The target was a 144-residue DUF1877 family protein from an unclassified Streptomyces, possibly a single domain of a larger chain. Its binding site combined a hydrophobic patch on a helix with a series of acidic side chains on neighboring helices and loops.

Target sequence: MSIIVEFFAAPDDASAARVLRTGPRRAFESLSFGNVDPEGAVIEWECLLSGGNFEELVEATEPRIIAGQNDDGCVVFAISPRLSATLAEAERSELEDSAVAWSVRHAEGREVMDAEIASVILGDLAALVASARGQGQGVYCWVA

Starting sequence of the 90-residue minibinder: SEESEVEEFLVLLRRLPRGDISAARLLKKMMRRYGYSPEEARRVARKLKSLAERLSRNEEEWERFERRFEGKNLAEALRDAEAEANAASQ

Computed backbone of the complex, before any changes:
Amino acid sequence: MSIIVEFFAAPDDASAARVLRTGPRRAFESLSFGNVDPEGAVIEWECLLSGGNFEELVEATEPRIIAGQNDDGCVVFAISPRLSATLAEAERSELEDSAVAWSVRHAEGREVMDAEIASVILGDLAALVASARGQGQGVYCWVA
Amino acid sequence: SEESEVEEFLVLLRRLPRGDISAARLLKKMMRRYGYSPEEARRVARKLKSLAERLSRNEEEWERFERRFEGKNLAEALRDAEAEANAASQ
């Protein structure tokens, strides 16, 4: 089953939240991916790239949901400040190493993850985050 | 790695009594990766929340519950936790 995942840059939580029903593409610079669980992925990326750990992040209520009806529907969540900073500042080799590690973690589950696809996802996201940071904006994710 | 996934499951389970929507969504997605349908994941998550609420009253019971999963992989832990939650609801 495919879900729609769109990461996007927006100036604040309120503007990001308004995309809940229609998605961000009409209003904001965005990236679209399929077959990714982004809520789990951002926690994994923060652990791999920024030195976070799962318990710390979950206890901080990450990912931070800013719009959504309940625990079953579409949501908009924010990319944490630490993950955003790390992605904007990461070297290519760090992103590639993290992509490999991310793809290996999922080989044991029922998800199939190609390391080359993982590398494209992380590279494209890092570029979006760097662009957003240069404009004083945050990065968010819409899941439909 | 396998122990890490079970530890992640247990961390999420401890969040459910607090009404943590992010944790509940992460738990259901974890279950979906291991073959639960959307309906099964919702049903089991509700029962797991009820179980977690009861266990949260006594740290010794939490620790006893958690020890039941030592040496298990996530697929086994999910099935056993579901069975425990079903038994507790009767």

All structures and binding outcomes described here were predicted by computation, and none was measured in an experiment.

At the start, E8, V11, L12 and R15 of the binder's first helix covered the patch around target F54 and V58. The second helix presented R25, K28, K29 and R33 to target D37, E39, D71 and D72, while R42 of the third helix touched target D72. Each step applied substitutions to the best design so far, called the reference.

In step 1, the predicted effect of E8D+R32S on binding was strongly detrimental. Binder E8 had rested against target F54 and formed a salt bridge with target R105, whereas binder R32 had no lasting partner. The variant could not be placed reliably on the target. Aspartate is a methylene shorter than glutamate and may have fallen short of those contacts, although a cost from R32S could not be excluded. The starting design remained the reference.

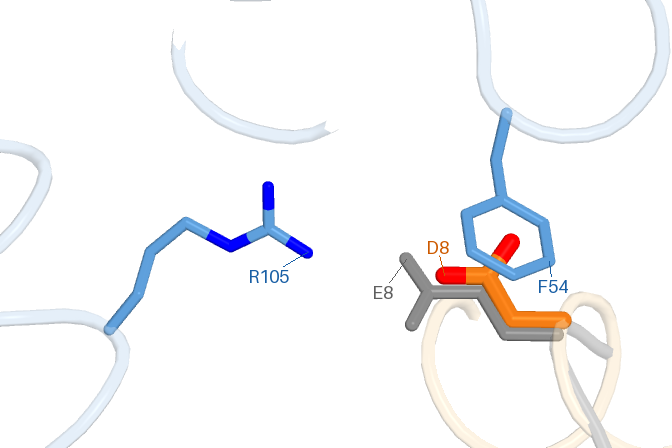
E8D is overlaid on the earlier pose near target F54 and R105, with the old side chain gray, the new one orange and target residues blue. In every panel, a dashed line is a polar contact in that particular model; the text follows the consensus of the predictions, so the two can differ.

In step 2, the E8R+P38R variant looked, in the model, like a better binder than the reference. Binder R8 stayed against target F54 and formed a salt bridge with target E44, despite lying near the like-charged target R105. Binder R38 donated a hydrogen bond to the backbone of target D72, where proline had made no steady contact, and binder E3 newly engaged target F54 and E55. Either substitution could have supplied the gain, and both were carried forward.

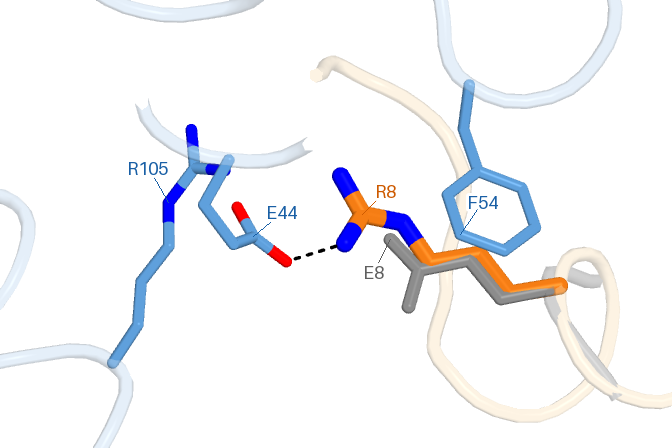
E8R is shown with target E44, F54 and R105.

When E3Y+D20S was modeled in step 3, the complex was greatly destabilized, and the reference was kept. Binder Y3 lay along target N53, F54 and E55, with a hydrogen bond to E55 in place of the glutamate's backbone bonds. Binder S20 lost the aspartate's faint contact with target V58 and T61. Although binder R15 gained salt bridges, binder R25 and K28 lost their hydrogen bonds to the backbone of target G73 and D71. The looser hold on that loop may have outweighed the gains.

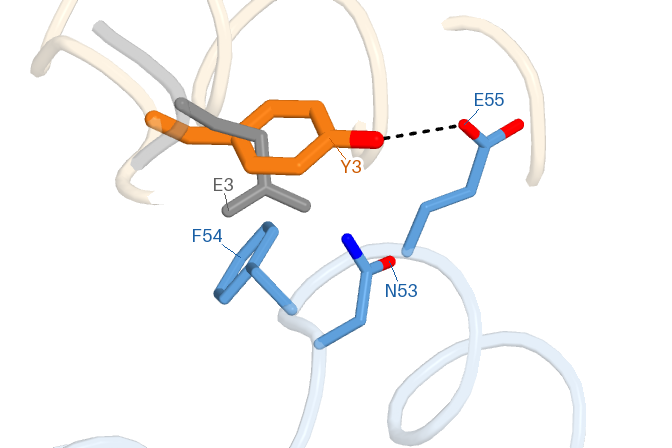
E3Y is shown with target N53, F54 and E55.

According to the prediction in step 4, the R33Y+Y34S variant bound about as well as the reference. Binder position 33 exchanged a salt bridge with target D37 for contact with target R110, which binder Y34 had only grazed and S34 no longer reached. The salt bridge therefore seemed dispensable, or at least replaceable by a ring lying against arginine. Neither substitution was adopted.

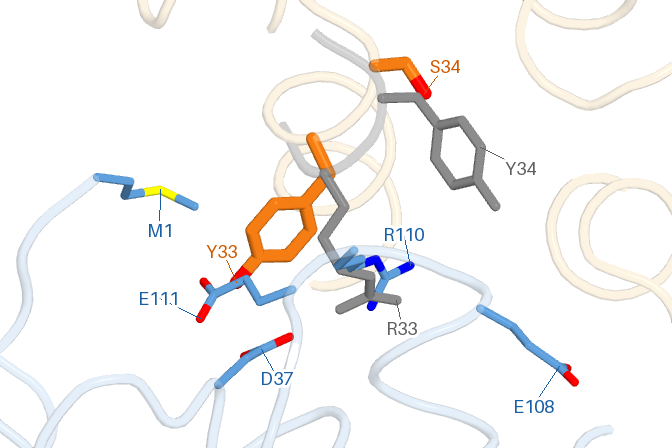
R33Y+Y34S is shown with target D37, E108, R110 and E111.

The reading of the model for E3K+D20L, in step 5, was a probable large loss in affinity. Binder E3 had hydrogen-bonded to the backbone of target F54 and E55, and binder D20 had sat at the margin of the site. No dependable bound arrangement emerged for the variant, which was discarded. Lysine cannot accept hydrogen bonds as a carboxylate does, and leucine might have disturbed the loop leading into the binder's second helix.

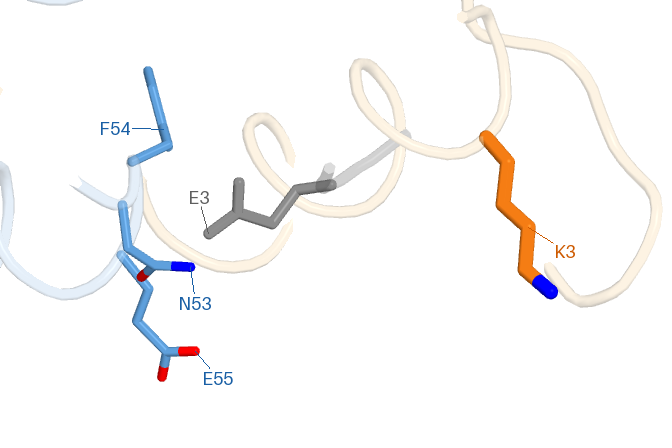
E3K is overlaid on the earlier pose near target N53, F54 and E55.

Modeling in step 6 suggested that, upon R15Y+S22E, the binder lost much of its affinity. Binder R15 had lain against target V58 and E59, and binder S22 had hydrogen-bonded to the backbone of target P63. The variant's position was uncertain, so any explanation was tentative. Glutamate lacks serine's hydroxyl donor, and both substitutions made the binder more negative opposite an acidic surface. The reference stood.

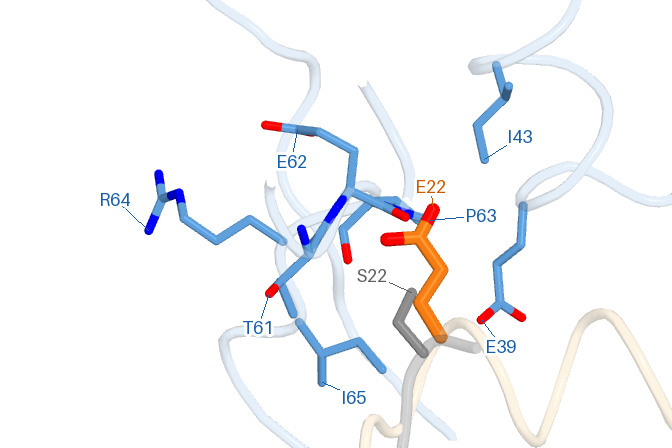
S22E is overlaid on the earlier pose near target E39, E62, P63 and I65.

In step 7, the computed effect of S1W+R33D on binding was severely detrimental, and the pair was dropped. Binder W1 reached target E44 and R105, where serine had been unengaged, while binder D33 gave up the salt bridge with target D37 and made a backbone hydrogen bond to target R110. Binder R8 lost its bridge to target E44, and binder K28 and R38 lost their bonds to the target backbone. The indole may have displaced a more useful interaction, and the added negative charge may have compounded the loss.

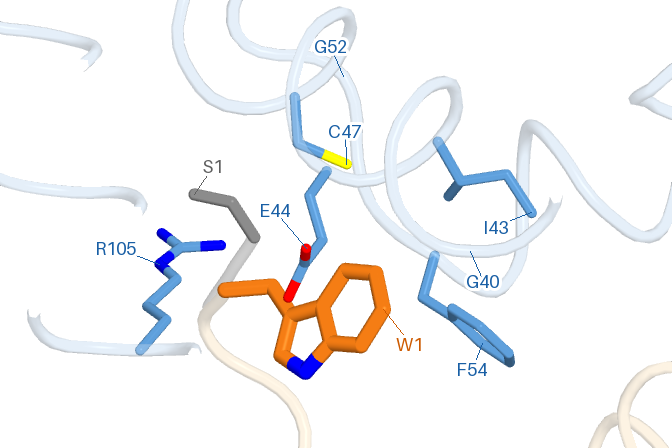
S1W is shown with target I43, E44, F54 and R105.

In step 8, the modeled R25M+R33H variant looked like a far worse binder than the reference, which was retained. Binder R25 had paired with target E39, touched target D71 and V75, and hydrogen-bonded to the backbone of target G73. The variant had no well-defined binding mode. Methionine can mimic arginine's aliphatic stem but not its charged, hydrogen-bonding tip. Since the bridge from binder R33 to target D37 had been replaceable in step 4, R25M was the likelier cause, though it was not tested alone.

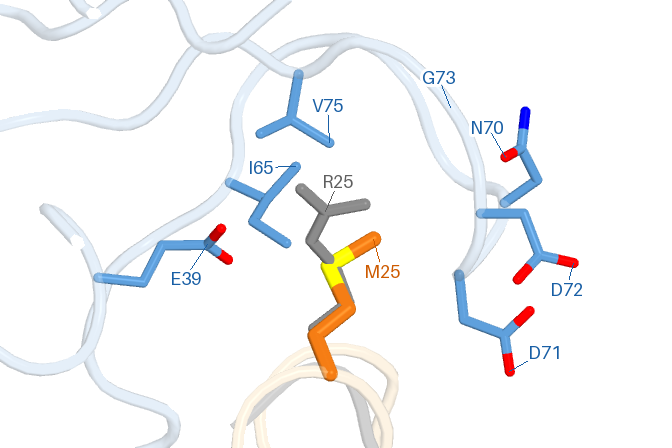
R25M is overlaid on the earlier pose near target E39, D71, G73 and V75.

When K28Y+R32Q was modeled in step 9, the complex was sharply destabilized. Binder K28 had formed salt bridges with target D71 and D72 and a hydrogen bond to the D71 backbone, while binder R32 had no regular contact. The variant found no convincing seat and was set aside. Each substitution removed a positive charge, and tyrosine was plausibly a poor replacement for lysine beside adjacent aspartates.

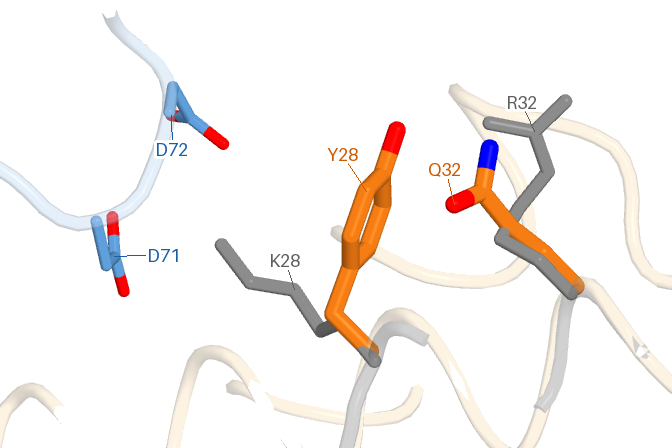
K28Y+R32Q is overlaid on the earlier pose near target D71 and D72.

According to the prediction in step 10, the R8F+R32Q variant bound far worse than the reference and was not kept. Its placement was too doubtful for contacts to be assigned. Phenylalanine might have suited target F54, but it could not reproduce the salt bridge from binder R8 to target E44. Binder R32 had again been replaced in a variant that fared badly, so it may have contributed charge or helix stability without a fixed partner.

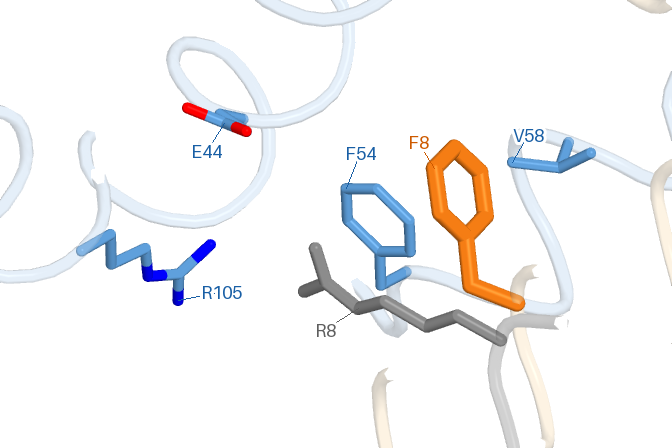
R8F is shown with target E44, F54, V58 and R105.

For R38Y+R42W, in step 11, the model pointed to a probable steep loss in affinity. Both binder arginines had engaged target D72, R38 through a hydrogen bond to its backbone and R42 through a salt bridge. With aromatic rings in their place, no trustworthy complex was obtained. Bulky neutral groups presumably offered little to this acidic loop, and the reference was unchanged.

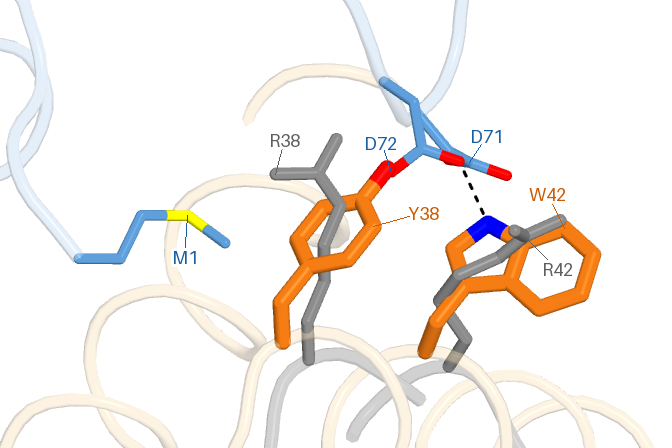
R38Y+R42W is shown with target M1, D71 and D72.

Modeling in step 12 suggested that, upon V11I+R42K, the binder gained affinity. Binder I11 met target F54, E55 and V58 just as valine had, and its extra carbon may have filled the space more closely. Binder K42 kept the salt bridge with target D72 and also settled against that residue. The gain came although binder E3 and R38 lost bonds to the backbone of target F54 and D72, respectively, and binder K28 lost its bridge to D72. The two substitutions could not be ranked, and both entered the reference.

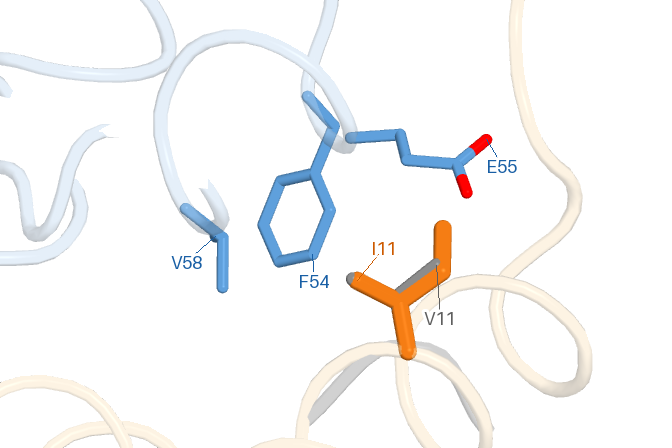
V11I is shown with target F54, E55 and V58.

In step 13, the predicted effect of I21R+S22P on binding was detrimental, so the reference held. Binder I21 had nestled among target I65, Q69, N70 and D71, whereas arginine kept only I65 and added a hydrogen bond to the backbone of target G68. Binder P22 touched target T61, P63 and I65 but could not donate serine's hydrogen bond to P63. Binder R15 and K28 also lost contacts with target T61 and D71, suggesting a poorer fit beyond the altered positions.

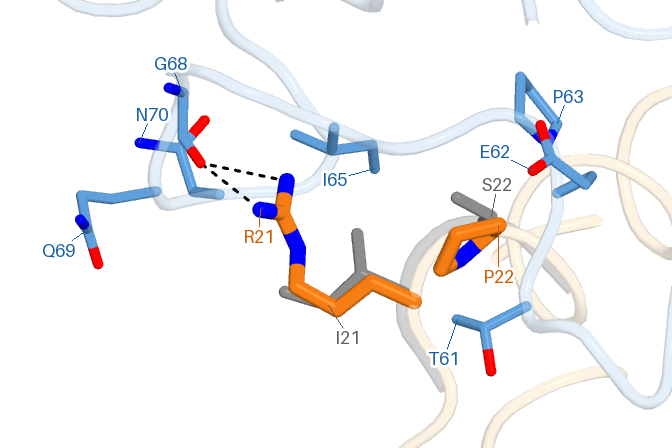
I21R+S22P is shown with target T61, P63, I65, G68, Q69 and N70.

In step 14, the R8E+R33K variant looked, by computation, like a worse binder than the reference and was passed over. Binder E8 still touched target F54 but lacked the bridge to target E44. Binder K33 merely brushed target R110 and E111, where arginine had paired with target D37 and lain against E111. Losing both ionic links could have explained the decline, and conserving the charge at position 33 had not conserved its contact.

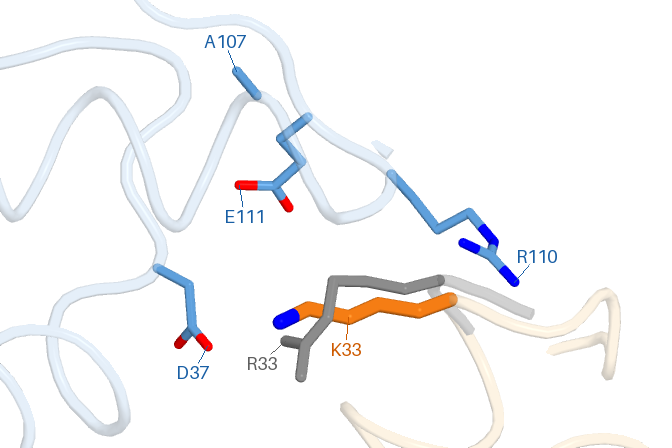
R33K is shown with target D37, A107, R110 and E111.

When E3W+K28Y was modeled in step 15, the complex was destabilized, and the reference remained. Binder W3 lay against target F54 and E55 without the glutamate's hydrogen bond. Binder Y28 made no persistent contact, forfeiting lysine's salt bridge and hydrogen bond with target D71. A new bond from binder R15 to the backbone of target E59 apparently did not compensate. As in step 9, the result was consistent with a preference for lysine at position 28.

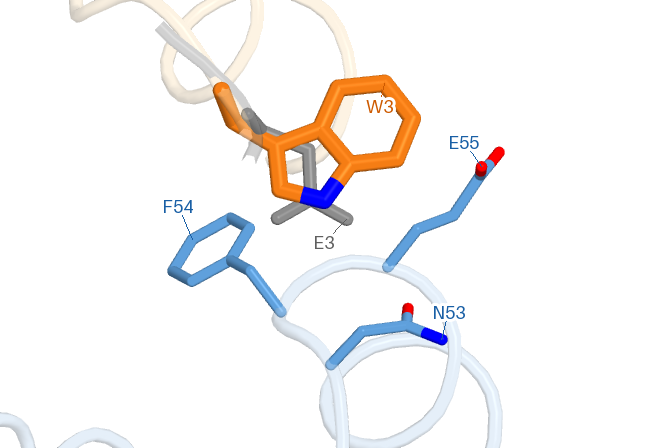
E3W is shown with target N53, F54 and E55.

According to the prediction in step 16, the E3D+R8E variant bound worse than the reference and was not adopted. The shorter binder D3 lost touch with target F54 and E55. Binder E8 stayed on target F54 and paired with target R105 instead of E44, while binder I21 and R33 parted from target I65 and E111. Replacing a like-charge approach with a salt bridge was thus not enough, perhaps because of the contacts surrendered alongside it.

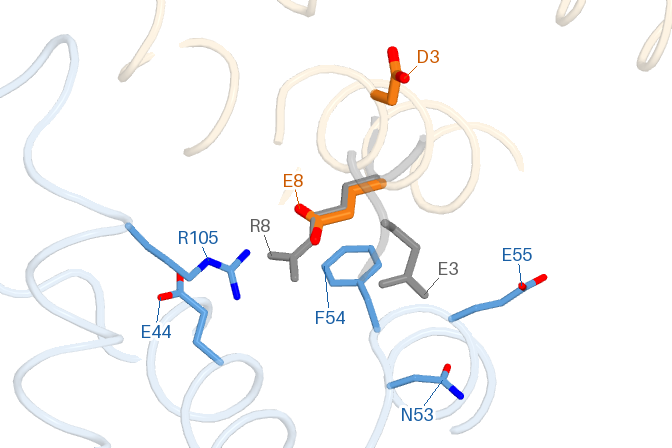
E3D+R8E is shown with target E44, N53, F54, E55 and R105.

The best design overall was the reference from step 12, which carried E8R+V11I+P38R+R42K and was predicted to bind better than the starting design.

Final sequence: SEESEVERFLILLRRLPRGDISAARLLKKMMRRYGYSREEAKRVARKLKSLAERLSRNEEEWERFERRFEGKNLAEALRDAEAEANAASQ

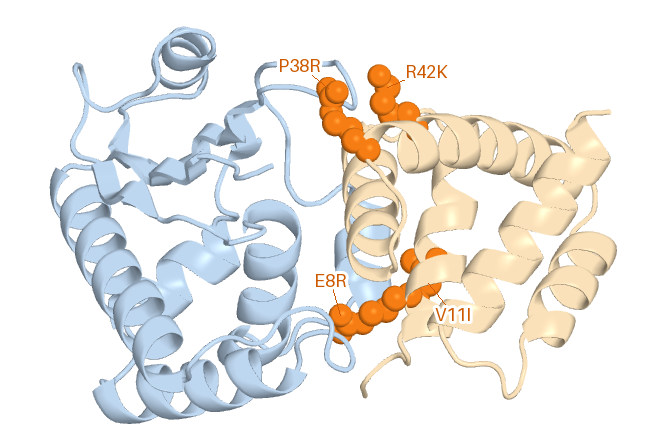
The final complex is shown with the target pale blue, the binder pale orange and the side chains that differ from the start as orange spheres.

The predictions favored a binder that covered the hydrophobic patch and brought positive charge to the surrounding carboxylates. Aliphatic side chains at binder positions 11 and 12 covered target F54 and V58, flanked by binder R15 and by R8, which also reached target E44. On the second helix, I21 and L26 supplied nonpolar contact, and the small donor S22 met the target backbone. Binder R25 and K29 answered target E39 and D37, while binder K28 and K42 held target D71 and D72. Glutamate was preferred at binder position 3, whereas positions 33 and 34 tolerated a joint change to tyrosine and serine.

Because substitutions always came in pairs, these preferences remained inferences. The predictions disfavored variants that put neutral side chains at binder positions 8, 25, 28 or 42, placed acids at 8, 22 or 33, or removed R32. Added aromatic contact near the binder's N-terminus brought no predicted benefit when the hydrogen bonds to the target loop around D71 were lost with it.